# A minibinder for the acetolactate synthase small subunit

A phenylalanine at the start of a target helix offers its ring to a cluster of binder side chains. It marks one end of a largely hydrophobic site on the acetolactate synthase small subunit from Bacillota, and an arginine marks the other. All structures and binding effects described here come from computation rather than experiment.

Target sequence: MNRAVLSLLVSNHFGVLTRVTNLFSQRGFNIASLAVGETENENYSRITITTSGDAASVNQIKLQLDKLEDVKIVQEIPDEQLFIREVMLVKVAPRPAQMEAFEKCVEDFNGRTQIIEDGCCIVEMTDTPASVNYFLEELREYHIKEISRTGGAALQLSTETVY

Starting binder, 92 residues: GELERIIAGFQRQYAEVQRELNRIQVNGATAAEIQAFVEEILELIRAIVAVGEETGSKTLFQIVLPLLAIFVAANNLLDEGEERERRERQHQ

Predicted structure:
Amino acid sequence: MNRAVLSLLVSNHFGVLTRVTNLFSQRGFNIASLAVGETENENYSRITITTSGDAASVNQIKLQLDKLEDVKIVQEIPDEQLFIREVMLVKVAPRPAQMEAFEKCVEDFNGRTQIIEDGCCIVEMTDTPASVNYFLEELREYHIKEISRTGGAALQLSTETVY
Amino acid sequence: GELERIIAGFQRQYAEVQRELNRIQVNGATAAEIQAFVEEILELIRAIVAVGEETGSKTLFQIVLPLLAIFVAANNLLDEGEERERRERQHQ
């Protein structure tokens, strides 16, 4: 199943939020994740959407978003030009017997660890959503206490600027 | 002021929603429980948008945007929970 990544520029106005919320409440759109943040232009926010729907569903989402006044740009980023990163923080409490295996797992995925106290820490990983998902699967055998994920933020690998 | 008090209330509700998402992600929940959570998020988004439209508050806008991300995550958990329960019924 191909995943599509859409990058939206939206005006910082409340008018679009109701319409976008209603659109995303439709169960048929297969939206896997949504990340949001400020842009270099204070008048706009960027929303990155990852979908798992088929091409028809992706096209329907794009068409409906394009109709919204405060959605200024809807861009589908081609896979070959996709640069996407997600931050995941996971609070874990591995058992003492697991500690060596846990530390090797974190090292193998190039994660970073912030110790809270003996036997409890937060692991941070910044990578593609797919790599983050694999790492989270590997962490299941350790005592996971909390998970915080940003969703993937994405830009096109192109010298063009999306306004 | 009154707006600042309202914003603080919404910020507390946002924090509660984040904590509930984490509990579901770590501990699981029934499809019915996740459905109720999804409806709670939608109600919160709509309440914040209503006040934001009246006031123009950038702070409220910054609260709603990440709530959309939580809404999407909760819907994915709901889809997973409904599928799990459907499979369990078919195997009984």

The binder's third helix runs across the site, from target Phe14 past Leu17 and Leu34 to Arg27. Its second helix also meets Phe14, while its first reaches target residues 144 to 147. Each design below makes substitutions in the best design so far, initially the starting binder.

## Around target Phe14

Scoring Val49Ile suggests essentially unchanged binding to the target. In the binder's second helix, valine rests against target Phe14, whereas the slightly larger isoleucine meets Leu17. One hydrophobic contact apparently substitutes for another, and Val49 stays.

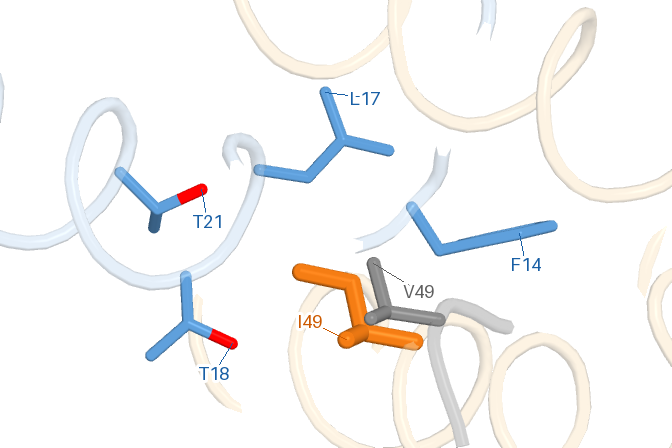
Val49Ile, with the old side chain gray, the new one orange, and target Phe14, Leu17, Thr18 and Thr21 blue. These views use one predicted model apiece and draw its polar contacts as dashes; the discussion ignores those that don't recur across predictions.

Once Arg46His/Phe61Lys is in the sequence, predicted affinity is far lower. Binder Arg46 only grazes target Asn22, but Phe61, in the third helix, lies against target Asn12, His13, Phe14 and Leu17. The variant has no reliably modelled pose. Placing a charge where that ring sat is a plausible cause, although the two substitutions are not separated.

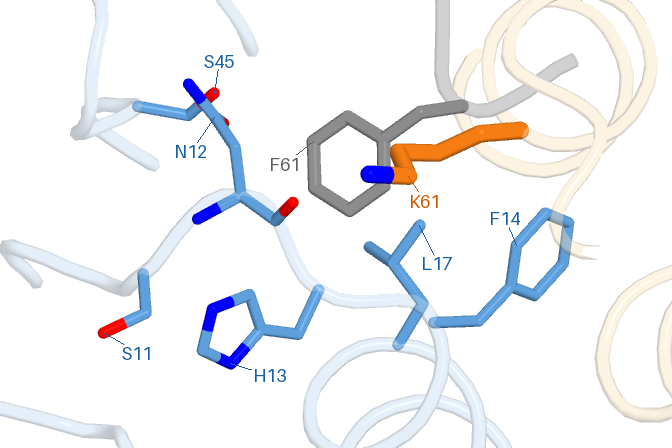
Phe61Lys beside target Ser11, Asn12, His13, Phe14, Leu17 and Ser45.

It seems that Glu53Trp/Ser57Ile, placed in the best design so far, is strongly unfavorable to predicted binding. Binder Glu53, in the second helix, leans on target Phe14, which Ser57 in the following loop scarcely reaches. The added bulk may crowd the ring, but the variant cannot be placed with confidence, and neither substitution can be singled out.

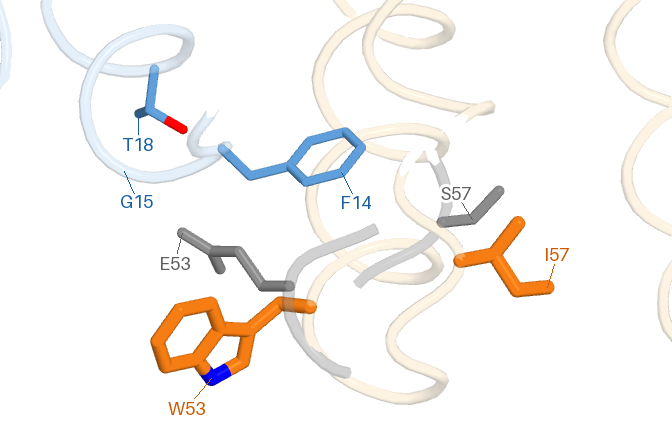
Glu53Trp/Ser57Ile laid onto the earlier design's pose, with target Phe14, Gly15 and Thr18.

Scoring Ser57Phe suggests little change in binding. Both side chains remain at the fringe of target Phe14, so this loop position appears to tolerate bulk without using it. Elsewhere, gains such as binder Pro66 against target Val36 accompany losses such as binder Ile45 against target Thr21. Ser57 is retained.

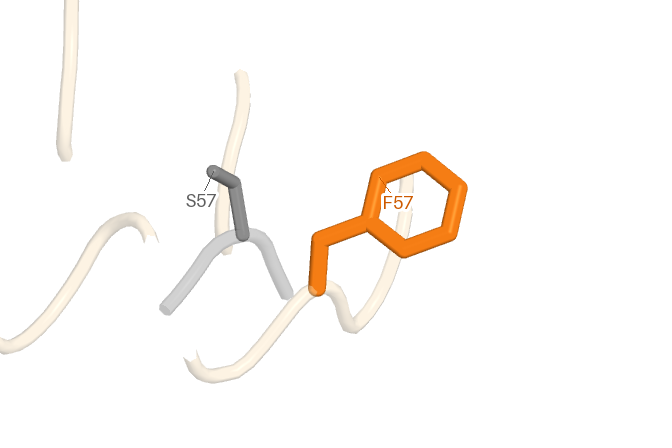
Ser57Phe, with no target residue close enough to be drawn.

With Val49Trp/Phe61Tyr in the sequence, affinity is expected to be much lower. Both original binder residues touch target Phe14, and no dependable pose emerges after their replacement. Tryptophan needs far more room than valine, and tyrosine adds a hydroxyl that needs a partner if buried. Either could disrupt the packing.

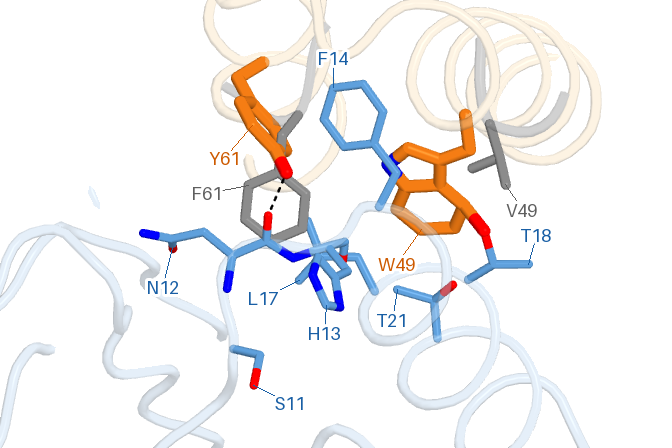
Val49Trp/Phe61Tyr near target Asn12, His13, Phe14, Leu17, Thr18 and Thr21.

## Along the target strand at Leu34

Val72Tyr appears highly unfavorable to modelled binding. Valine, in the binder's third helix, fits against target Ile31, Ser33 and Leu34, while the tyrosine variant yields no convincing complex. Because this substitution stands alone, the loss belongs to position 72, where a long aromatic side chain probably lacks room.

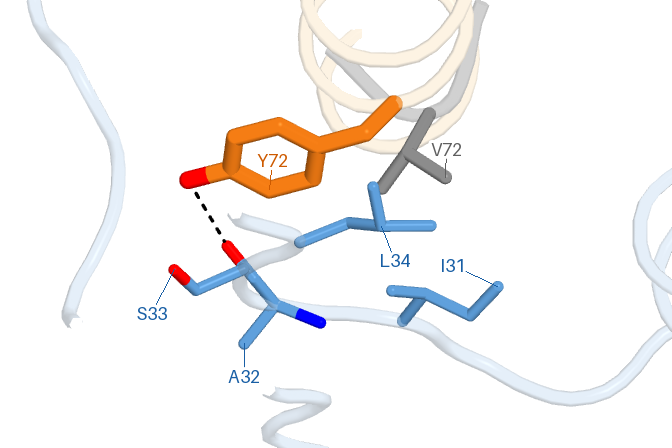
Val72Tyr beside target Ile31, Ala32, Ser33 and Leu34.

Scoring Ala69Trp/Val72Tyr suggests far poorer binding. Binder Ala69 sits a helical turn from Val72, and both touch target Leu34. Again the variant's pose is uncertain. Tyrosine alone already causes a large loss, so this design shows only that tryptophan fails to rescue it.

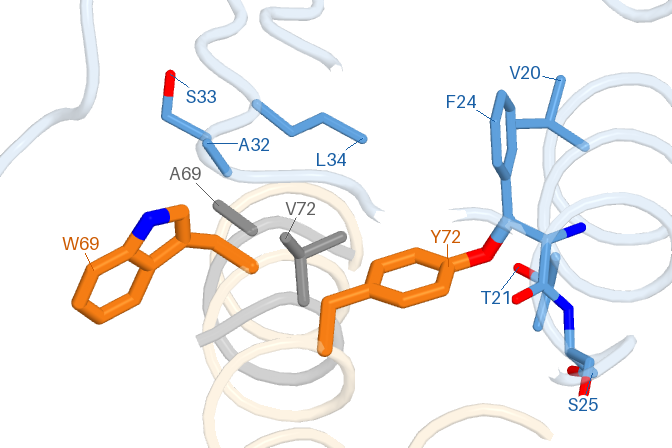
Ala69Trp/Val72Tyr with nearby target residues, including Phe24, Ser25, Ala32, Ser33 and Leu34.

## The third helix at target Phe14 and Leu17

Once Phe61Gln is in the sequence, computed affinity is lower. Glutamine keeps contact with target Phe14 and forms a hydrogen bond to the backbone of Asn12, but gives up the ring's packing against His13 and Leu17. The polar bond seems not to repay the lost hydrophobic surface. The starting binder remains the best design so far.

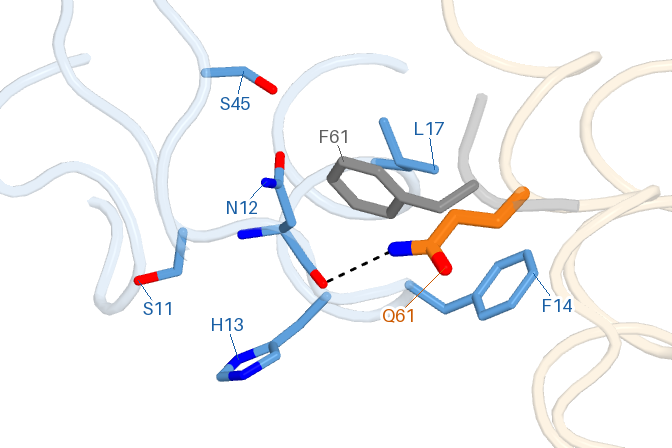
Phe61Gln among target Ser11, Asn12, His13, Phe14, Leu17 and Ser45.

It seems that Val64Ala is strongly favorable to predicted binding. Valine presses on target Leu17, whereas alanine hardly reaches it. Meanwhile binder Phe61 gains contact with target Val16, and binder Val26 with target Lys145 and Glu146. The smaller side chain may let the whole binder settle more comfortably, and alanine also suits a helix better than β-branched valine. Ala64 is carried forward.

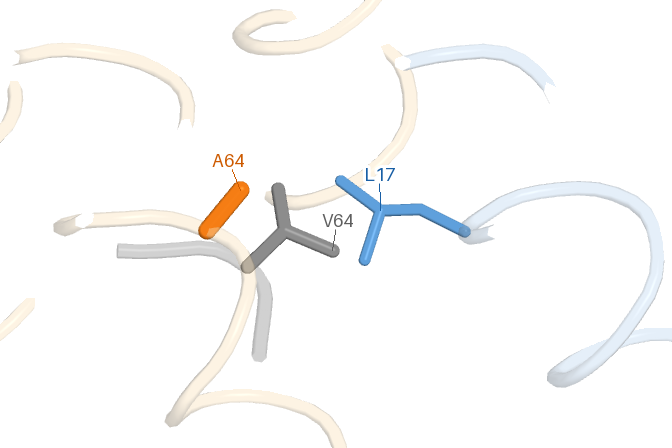
Val64Ala opposite target Leu17.

Scoring Leu60Arg on this new background suggests much poorer binding. Arginine, like leucine, lies against target Phe14, but binder Glu53 loses its contact with that ring. A charged group probably suits this hydrophobic spot badly, even though binder Glu82 gains a salt bridge to target Arg27 at the far end. Leu60 stays.

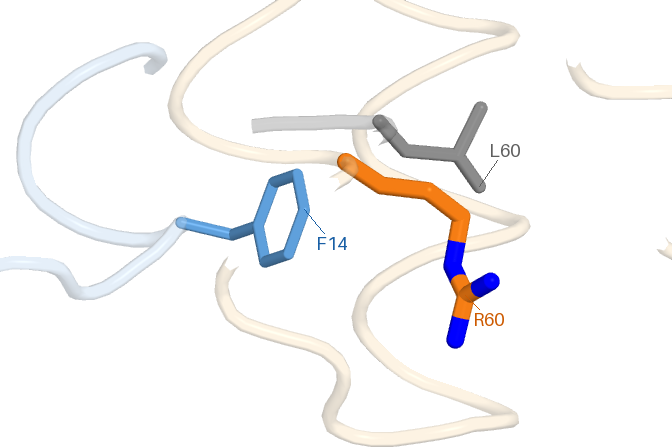
Leu60Arg beside target Phe14.

## Target Ile147 and Thr21

With Asn22Ser in the sequence, predicted affinity is about the same. In the binder's first helix, either side chain forms a hydrogen bond to the backbone of target Ile147. The shorter serine apparently does the same job, and the best design so far is unchanged.

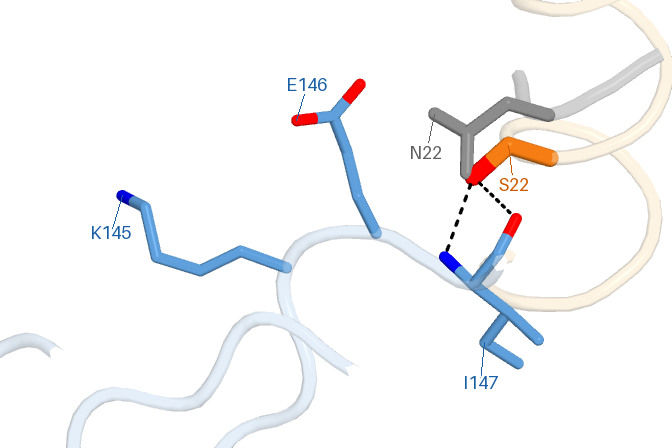
Asn22Ser near target Lys145, Glu146 and Ile147.

Ile45Gln, placed in the best design so far, appears favorable to modelled binding. Isoleucine in the second helix now only brushes target Thr21, whereas glutamine both packs against it and forms a hydrogen bond with it. Threonine offers a hydroxyl as well as a methyl group, which may explain the preference for a flexible amide. Binder Asn22 trades its hydrogen bond to target Ile147 for packing. Gln45 is carried forward.

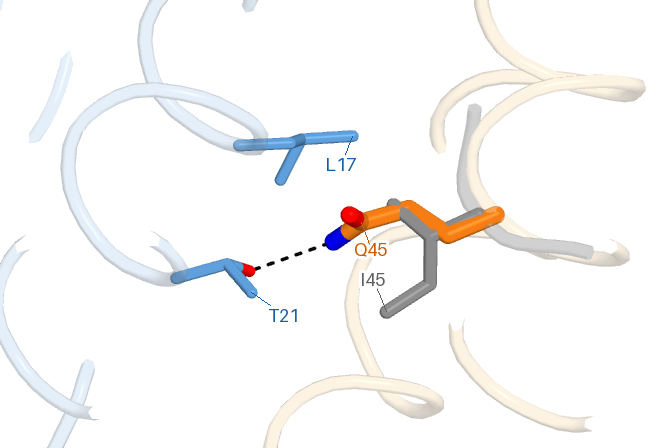
Ile45Gln with target Leu17 and Thr21.

## The borders of the hydrophobic patch

Scoring Gln62Phe suggests no real change in binding. Glutamine in the third helix lies at the margin of target Asn12, Glu38 and Ser45, and phenylalanine comes to rest on Glu38. A charged neighbor probably offers the ring little hydrophobic reward, and the substitution is set aside.

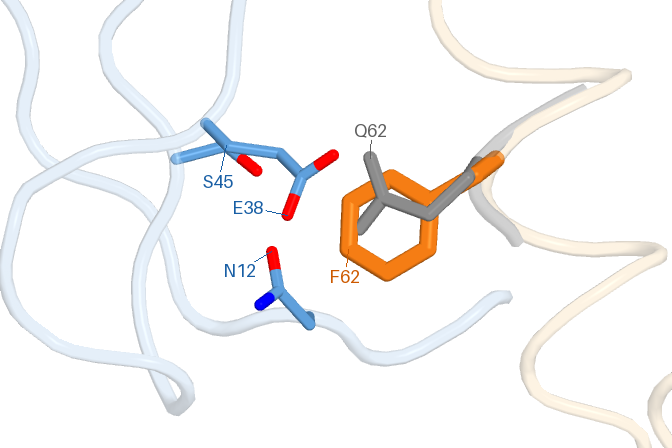
Gln62Phe near target Asn12, Glu38 and Ser45.

Once Val49Ile joins Ala64 and Gln45 in the binder, expected affinity is roughly unchanged. This time isoleucine keeps valine's contact with target Phe14 and adds Leu17. The contacts do not explain why the extra packing brings no gain. Val49 stays.

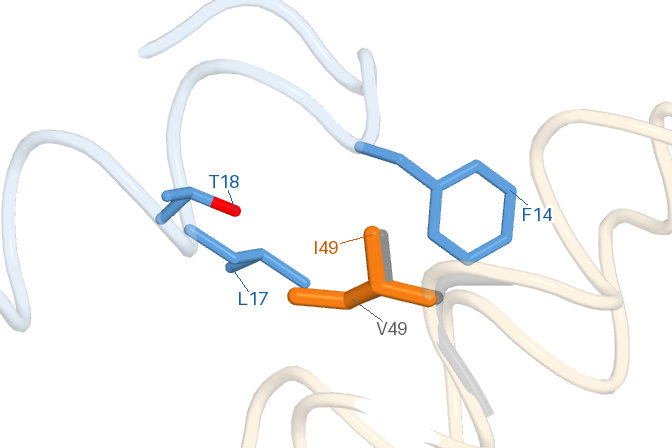
Val49Ile beside target Phe14, Leu17 and Thr18.

It seems that Ile48Leu is inconsequential for predicted binding. At this second-helix position, both isomers only skim target Phe14, so moving the branch point presumably alters little at the interface. Ile48 is retained.

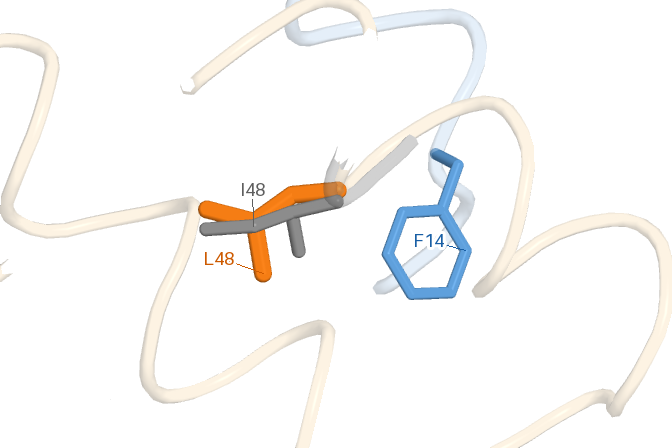
Ile48Leu near target Phe14.

## Target Ile147 and Arg27

Scoring Asn22Ser/Asn75Leu suggests better binding. Binder Ser22 forms a hydrogen bond to the backbone of target Ile147, replacing asparagine's packing on Glu146 and Ile147. In the third helix, Asn75 scarcely meets target Phe24, whereas Leu75 lies against target Arg27. That arginine also gains packing from binder Leu78 and salt bridges from Asp79 and Glu82.

Arginine's hydrocarbon stem can pair with leucine while its charged tip engages carboxylates. Since Asn22Ser alone makes little difference on an earlier background, Leu75 is the likelier contributor, but it is not tested by itself. Both substitutions are carried forward.

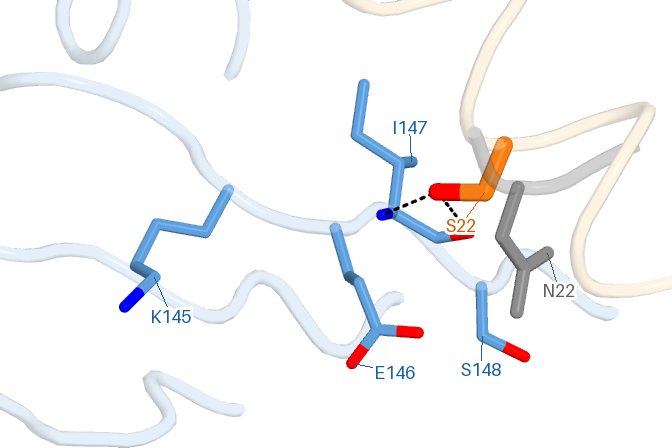
Asn22Ser alongside target Lys145, Glu146, Ile147 and Ser148.

## From target Phe14 to Val36

With Glu53Asp in the sequence, computed affinity stays about level. The shorter aspartate keeps the negative charge but largely withdraws from target Phe14, suggesting that glutamate's contact there contributes little. Glu53 stays.

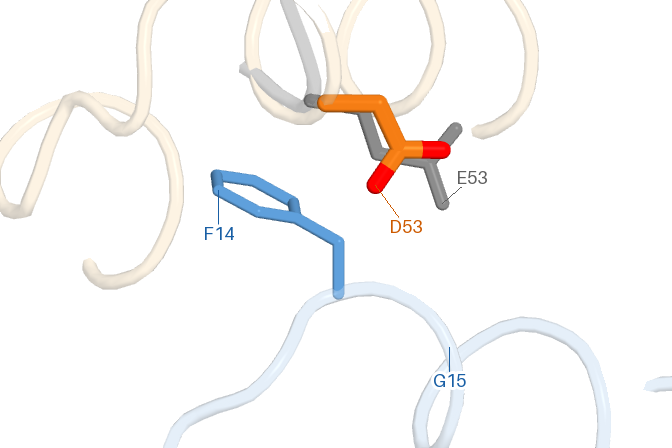
Glu53Asp near target Phe14 and Gly15.

Leu65Met appears to make little difference to modelled binding. Leucine in the third helix covers target Leu17 and Val36, and methionine keeps both while reaching Ile47. The cost of ordering a more flexible side chain may cancel the added contact. Leu65 is retained.

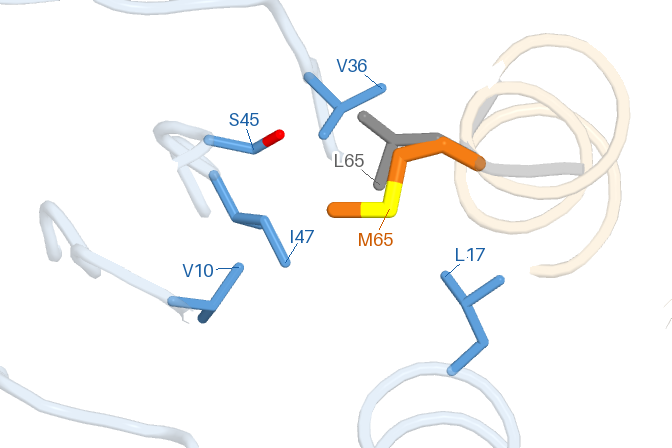
Leu65Met among target Val10, Leu17, Val36, Ser45 and Ile47.

## The interface as a whole

The best design overall carries Asn22Ser/Ile45Gln/Val64Ala/Asn75Leu. It is predicted to bind far better than the starting binder, and its interface is modelled with confidence.

Final sequence: GELERIIAGFQRQYAEVQRELSRIQVNGATAAEIQAFVEEILELQRAIVAVGEETGSKTLFQIALPLLAIFVAALNLLDEGEERERRERQHQ

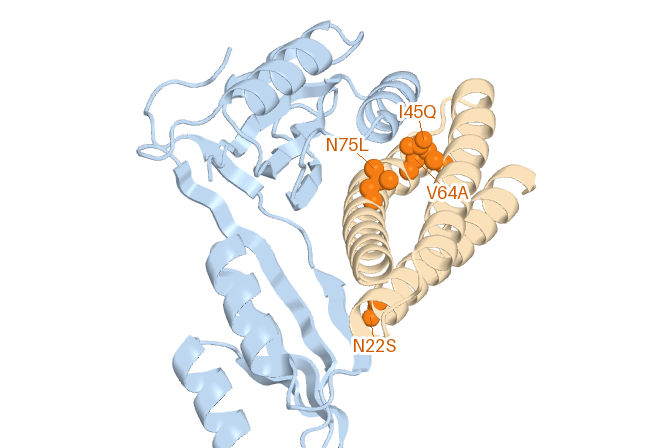
The final complex, with the target pale blue, the binder pale orange, and side chains that differ from the start as orange spheres.

The predictions favor a closely fitted hydrophobic face on the binder's third helix. Leu60 and Phe61 cover target Phe14, helped by valine or isoleucine at position 49. Leucine or methionine at 65 spans target Leu17 and Val36, and compact Val72 meets the strand at Leu34. Position 64 does much better with alanine than with valine. Binder Leu68, Ala69 and Phe71 complete this face, and Asn76 bonds to the target backbone, although none of these is varied alone.

Around that core, the predictions favor matched chemistry: glutamine at 45 for target Thr21, serine or asparagine at 22 for target Ile147, and probably leucine at 75, with acidic Asp79 and Glu82, for target Arg27. They disfavor arginine at 60, glutamine at 61 and tyrosine at 72, as well as the paired substitutions that bring charge or bulk around target Phe14. Hydrophobic substitutions at the peripheral binder positions 48, 57 and 62 offer no clear predicted gain.